Target: Pyridoxamine 5'-phosphate oxidase putative domain-containing protein, from Roseobacteraceae.

Target sequence: MTFRTAARPTTPEADIRAWTDQSALRSGRVMLTPDLLALAQSGATILLAARTAEGRPTSAAAAACRALSPTRLRIIMSRGAGKPVIDALREGSRVAVTFTGSNQHHRAFQIKAETAVITPARPEDMPEIERQGLLFCEGLAEIGFTKELAAGWLFADTEDMIAVEVEPERIFTQTPGPGAGAELRP

Starting minibinder: DRRETRKDYLRQLKRAIFAAFDAFDDDDDGFSDEDREEILRFVREFLSFIGGDDDEIREILFR

Predicted complex (target, then binder):
């Protein structure tokens, strides 16, 4: 259980340096670095953003993320809680996903893509939902939230899950500090 | 001490949600009042869901 990457302080400048040191880029594709893959699967707070067919913003939290490869993430969320976002994505909305570490360091990154693929949740997703859910609760408890409320989130979500698969096209640091929001360019 | 750390985390979540929408439209100079209200509503709901108290959330939404 060593996927938590936000144990040490970081800044947007440090995120850019780590990206530069770790990145492997291919023609027209962005690849997530080992550092970011670990953060995405660490029990981070996962927030999706999309726009409805009418152009209105909609957001939802997700329960877990599985990195299928350095270029493809599988984000697991409640179908009920995520319905407006899921509907928007099915209708062709662009997608942004933000991963924010829940411990005292708040290391964060965001990915953006023009499309997402909606698929059913699978039995092999459940162990990661459970593992990342526990890490999420532990991280929030370390910074002063109660585990009961966070656990309620996980309990309510596990019976009706759906997956959102995204191939990142642009990546941004969102770690707080000067330079937050900078794109991690090829 | 821990209360300030969780406020920082909540502020980070608000910032990150707004940043997600800023990059959707290259030509957009900002959010309409209606868009801003919708995003703030989600922020309030999510921060409350994870255990932020009303005073913390109010402070964050106005800053």
């Amino acid at each position: 259980m060593t996927f938590r990457t936000a144990a040490r302080p970081t800044t947007p400048e440090a995120d850019i340096r780590a990206w530069t040191d770790q990145s492997a880029l291919r023609s027209g594709r962005v690849m997530l670095t080992p550092d970011l893959l670990a953060l995405a699967q660490s029990g981070a707070t996962i927030l999706l953003a999309a726009r409805t067919a009418e152009g209105r913003p909609t957001s939802a939290a997700a329960a877990a993320c599985r990195a299928l490869s350095p270029t493809r993430l599988r984000i697991i969320m409640s179908r009920g809680a995520g319905k407006p976002v899921i509907d928007a994505l099915r209708e062709g909305s662009r997608v942004a996903v933000t991963f924010t570490g829940s411990n005292q360091h708040h290391r964060a990154f965001q990915i953006k893509a023009e499309t997402a693929v909606i698929t059913p949740a699978r039995p092999e997703d459940m162990p990661e939902i459970e593992r990342q859910g526990l890490l999420f609760c532990e991280g929030l408890a370390e910074i002063g939230f109660t585990k009961e409320l966070a656990a309620g989130w996980l309990f309510a979500d596990t019976e009706d899950m759906i997956a959102v698969e995204v191939e990142p096209e642009r990546i941004f640091t969102q770690t707080p500090g000067p330079g937050a929001g900078a794109e991690l360019r090829p | 001490d821990r209360r300030e750390t969780r406020k920082d985390y909540l502020r980070q979540l608000k910032r990150a949600i707004f940043a997600a929408f800023d990059a959707f439209d290259d030509d957009d100079d900002g959010f309409s009042d209606e868009d801003r209200e919708e995003i703030l509503r989600f922020v309030r709901e999510f921060l409350s869901f994870i255990g932020g108290d009303d005073d913390e959330i109010r402070e964050i939404l106005f800053r």

Binding was never measured; every structure and outcome here was computed.

The first variant put glutamate in place of Tyr9 and Ala20, leucine in place of Ile39 and tyrosine in place of Phe49. Predicted binding was weaker than for the starting binder, which remained the working design. Glu9 lacked tyrosine's hydrogen bond to target Thr45 and its packing against Thr100 and Leu140, perhaps outweighing Glu20's new hydrogen bonding to target Thr98.

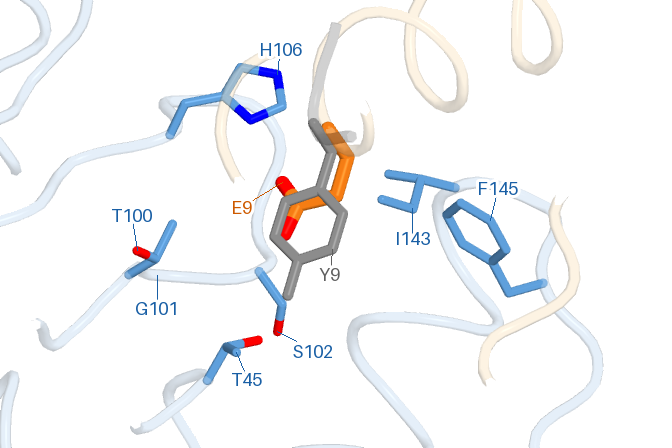
Glutamate (orange) in place of Tyr9 (gray), with target Thr45, His106 and Phe145 (blue). The close-ups each come from a single predicted structure, whose polar contacts are dashed; the text counts only contacts that most of the models share.

Valine in place of Tyr9, leucine in place of Glu38 and Phe42, and isoleucine in place of Phe46 were predicted to weaken binding greatly. No reliable complex emerged, possibly because the aromatic rings covering target Thr45, Leu47 and Phe145 were removed together.

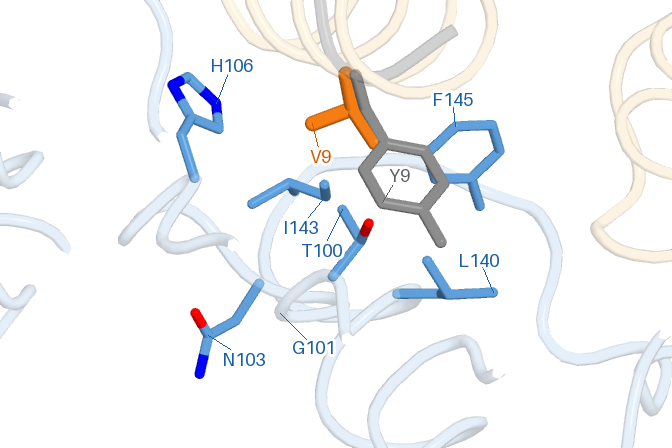
Valine in place of Tyr9, with target His106, Leu140 and Phe145.

Valine in place of Phe21, alone, was computed to be unfavorable. The ring had rested against target Ala49, Arg51 and Pro57; valine reached only Pro57 and was probably too short.

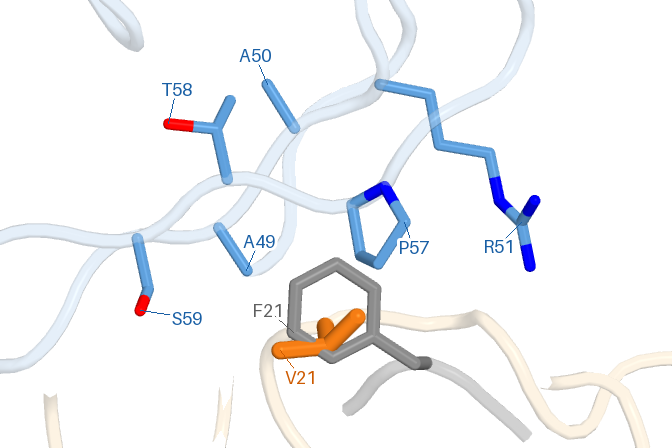
Valine in place of Phe21, with target Ala49, Arg51 and Pro57.

With leucine in place of Arg6, asparagine in place of Tyr9 and tryptophan in place of Phe42, predicted binding was far weaker. The binder could not be placed confidently. Arg6 and Tyr9 had both lain against target Phe145, so disturbing that hydrophobic patch may have contributed.

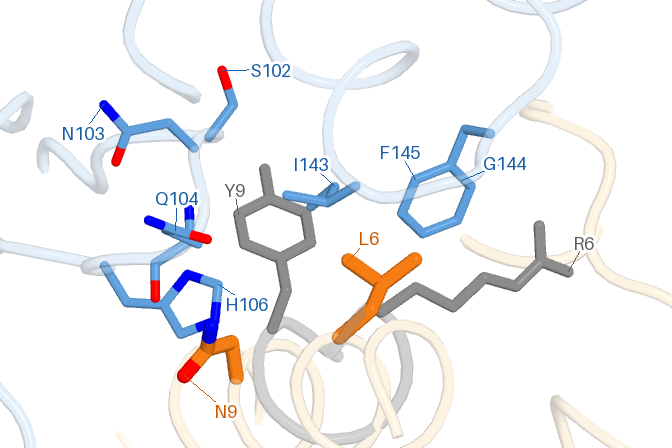
Asparagine in place of Tyr9 and leucine in place of Arg6, overlaid on the earlier pose, with target Gly144 and Phe145.

Aspartate in place of Arg2, glutamate in place of Phe21, tryptophan in place of Asp35 and histidine in place of Phe46 were computed to be strongly unfavorable. The pose was uncertain. Plausible costs included more polar groups where phenylalanines had packed, and losing Asp35's salt bridge to target Arg51.

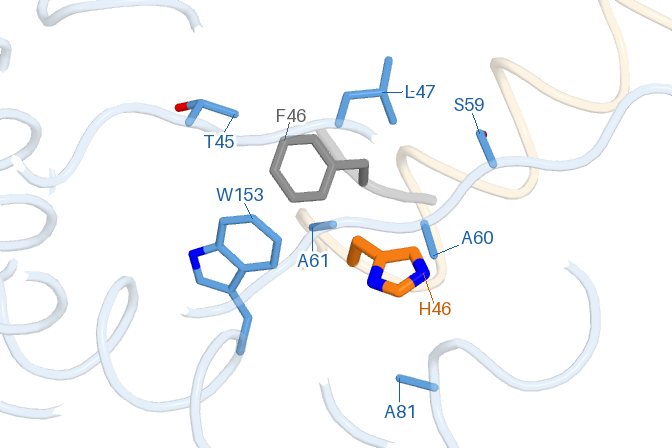
Histidine in place of Phe46, with target Thr45, Leu47 and Ala61.

Lysine in place of Arg2, histidine in place of Arg15 and tyrosine in place of Gly51 weakened predicted binding. The arginines' hydrogen bonds to target Ala141, Glu142 and Gln174 disappeared, and Tyr51's packing against target Phe145 apparently did not compensate.

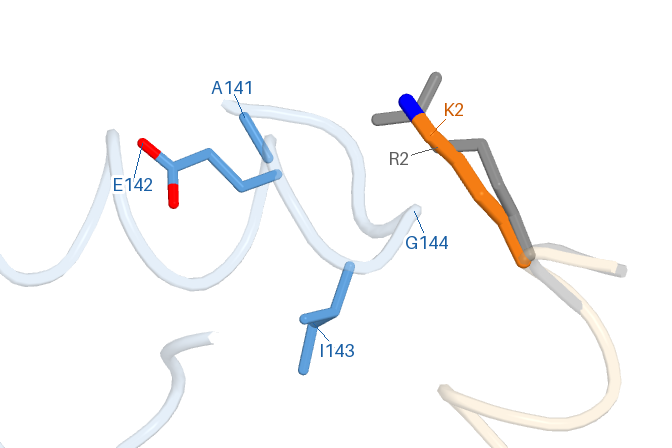
Lysine in place of Arg2, with target Ala141 and Glu142.

Aspartate in place of Glu38 left predicted binding essentially unchanged and was not adopted. The shorter acid lost contact with target Pro57 but kept the salt bridge to Arg56.

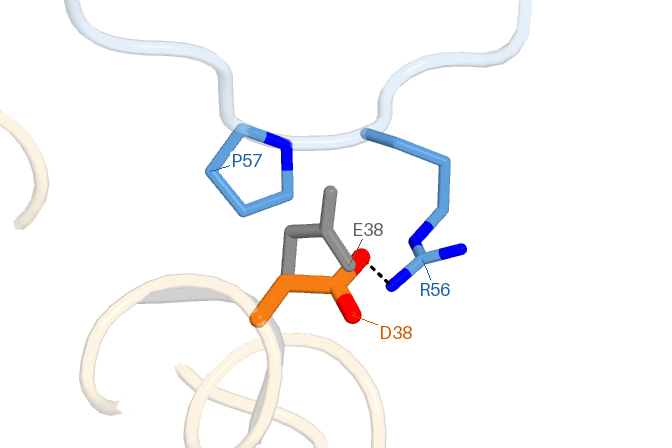
Aspartate in place of Glu38, with target Arg56 and Pro57.

Glutamate in place of Gln12, methionine in place of Ile17 and isoleucine in place of Phe49 were computed to be roughly neutral, so the working design stood. A hydrogen bond to the backbone of target Gln174 vanished, while the hydrophobic replacements preserved contact with target Leu47 and Trp153.

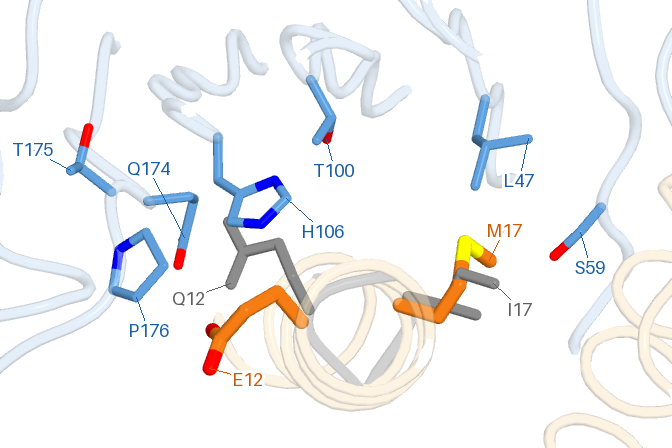
Glutamate in place of Gln12 and methionine in place of Ile17, with target Leu47 and Pro176.

Leucine in place of Phe21 was predicted to weaken binding. It reached target Ala49 and Pro57 but, like valine, missed Arg51, suggesting that this contact mattered.

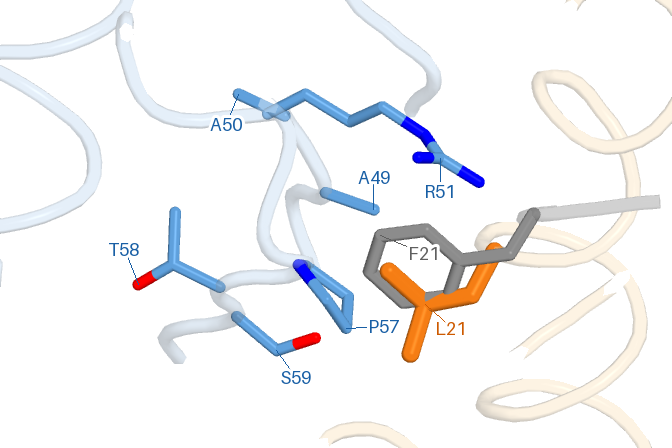
Leucine in place of Phe21, with target Ala49, Arg51 and Pro57.

With valine in place of Phe24, asparagine in place of Asp26 and methionine in place of Phe46, predicted binding was weaker. Val24 retained the packing but lost its backbone hydrogen bond to target Arg94, which Asn26 only grazed. Met46 traded target Thr45, Leu47 and Ala61 for Trp153. Either loss could have mattered.

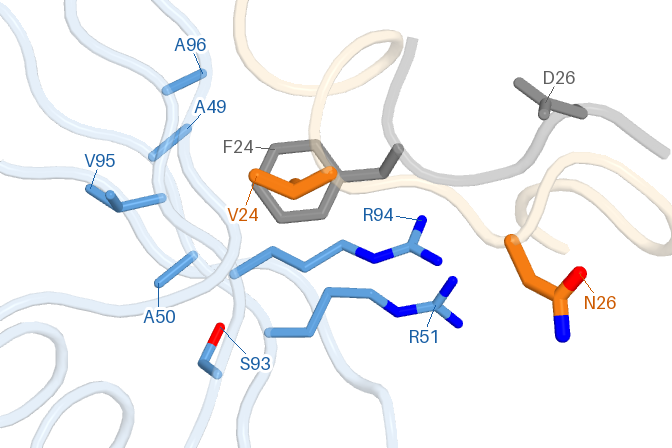
Valine in place of Phe24 and asparagine in place of Asp26, with target Arg51 and Arg94.

Arginine in place of Gln12, tyrosine in place of Phe42 and leucine in place of Phe46 were computed to be unfavorable. Arg12 reached target His106, and Tyr42 hydrogen-bonded to the backbone of target Ser59. However, binder positions 42 and 46 both left target Leu47, a plausible cost.

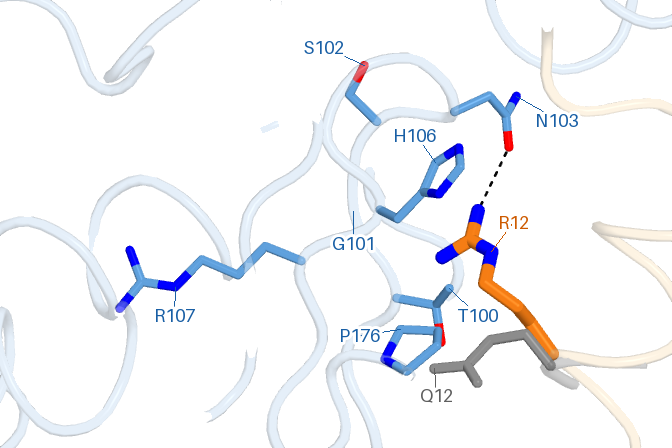
Arginine in place of Gln12, with target Thr100, His106 and Pro176.

Glycine in place of Ala20 was predicted to strengthen binding, and this variant became the working design. Position 20 lost its backbone hydrogen bond to target Lys112, but binder Gln12 gained contact with target Thr100, and binder Ala19's backbone bonded to target Gln110. Removing the methyl group may have let the helix settle differently against the target's strands.

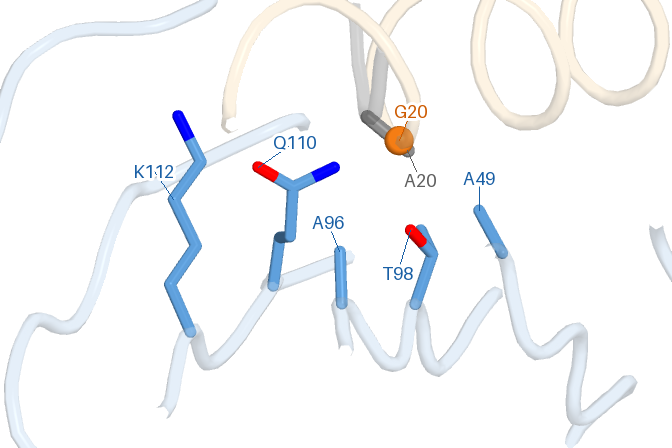
Glycine in place of Ala20, with target Ala96, Gln110 and Lys112.

Glutamate in place of Arg15, valine in place of Ile17 and aspartate in place of Glu38 made predicted binding stronger, and all were carried forward. Asp38 formed a salt bridge with target Arg56, which Glu38 had by then only brushed, and binder Arg2 regained hydrogen bonds to target Ala141 and Glu142. Val17 eased away from target Leu47, and position 15 had no stable contact before or after. No single replacement could be credited.

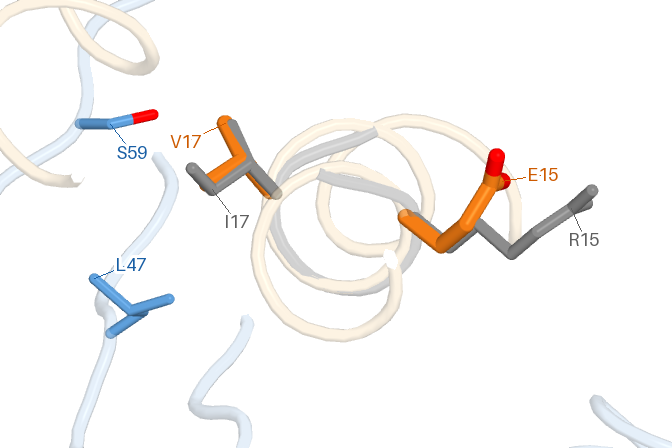
Valine in place of Ile17 and glutamate in place of Arg15, with target Leu47 and Ser59.

Arginine in place of Leu10, leucine in place of Phe21, lysine in place of Ser48 and phenylalanine in place of Gly51 were computed to be highly unfavorable and were dropped. There was no dependable pose to interpret, although Leu21 had already been unfavorable alone, and Arg10 introduced charge where leucine had met target Phe145.

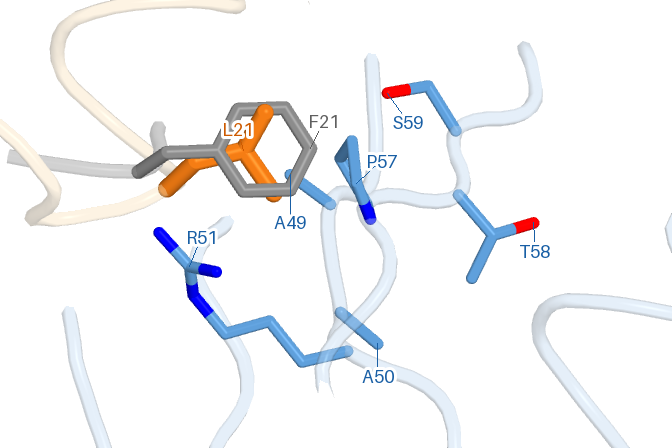
Leucine in place of Phe21, with target Ala49, Arg51 and Pro57.

With leucine in place of Arg2 and Phe24, arginine in place of Gln12 and glutamine in place of Phe21, predicted binding was stronger, and the replacements were kept. Gln21 still lay against target Ala49 and Pro57 while hydrogen-bonding to Arg51, Ser59 and the Thr58 backbone; an amide, both donor and acceptor, probably suited this partly polar site. Leu24 covered target Ala49, Arg51 and Ala96, Leu2 met target Ile143, and Arg12 maintained hydrogen bonding to target His106. Binder Asp26 also gained a salt bridge to target Arg94. The individual contributions remained unresolved.

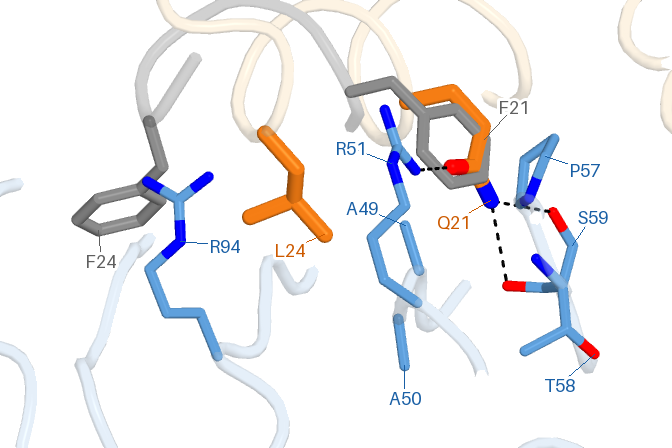
Leucine in place of Phe24 and glutamine in place of Phe21, with target Arg51, Ser59 and Arg94.

This variant was the best overall, with predicted binding far stronger than at the start: DLRETRKDYLRRLKEAVFAGQDALDDDDDGFSDEDREDILRFVREFLSFIGGDDDEIREILFR

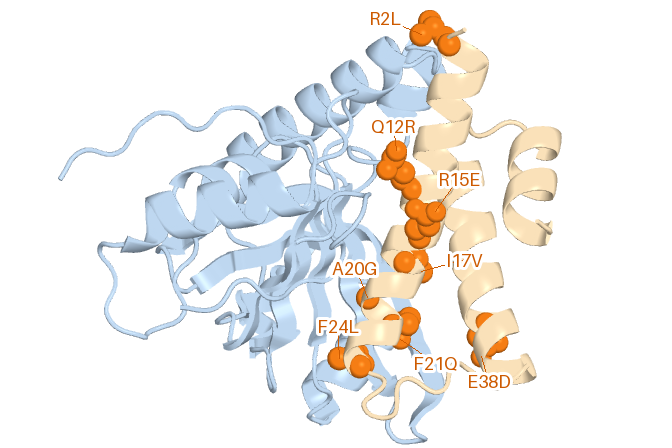
The final complex, with the target pale blue, the binder pale orange and changed side chains as orange spheres.

The predictions favored a binder with aromatic anchors: Tyr9 against target Leu140, Ile143 and Phe145, and Phe42 and Phe46 over target Leu47. Every variant replacing these weakened predicted binding, though always alongside other replacements. Hydrophobic Leu10 and Ile50 added packing against target Phe145, while acids at binder positions 34, 35 and 38 paired with target Arg56, and Asp26 with target Arg94.

Glycine at binder position 20 was the only replacement favorable in isolation. Position 21 fared best when it reached target Arg51, as phenylalanine or as glutamine accompanied by Leu2, Arg12 and Leu24. The predictions argued against valine or leucine there and, less certainly, against shrinking the anchors or placing charge at binder positions 9, 10 and 21.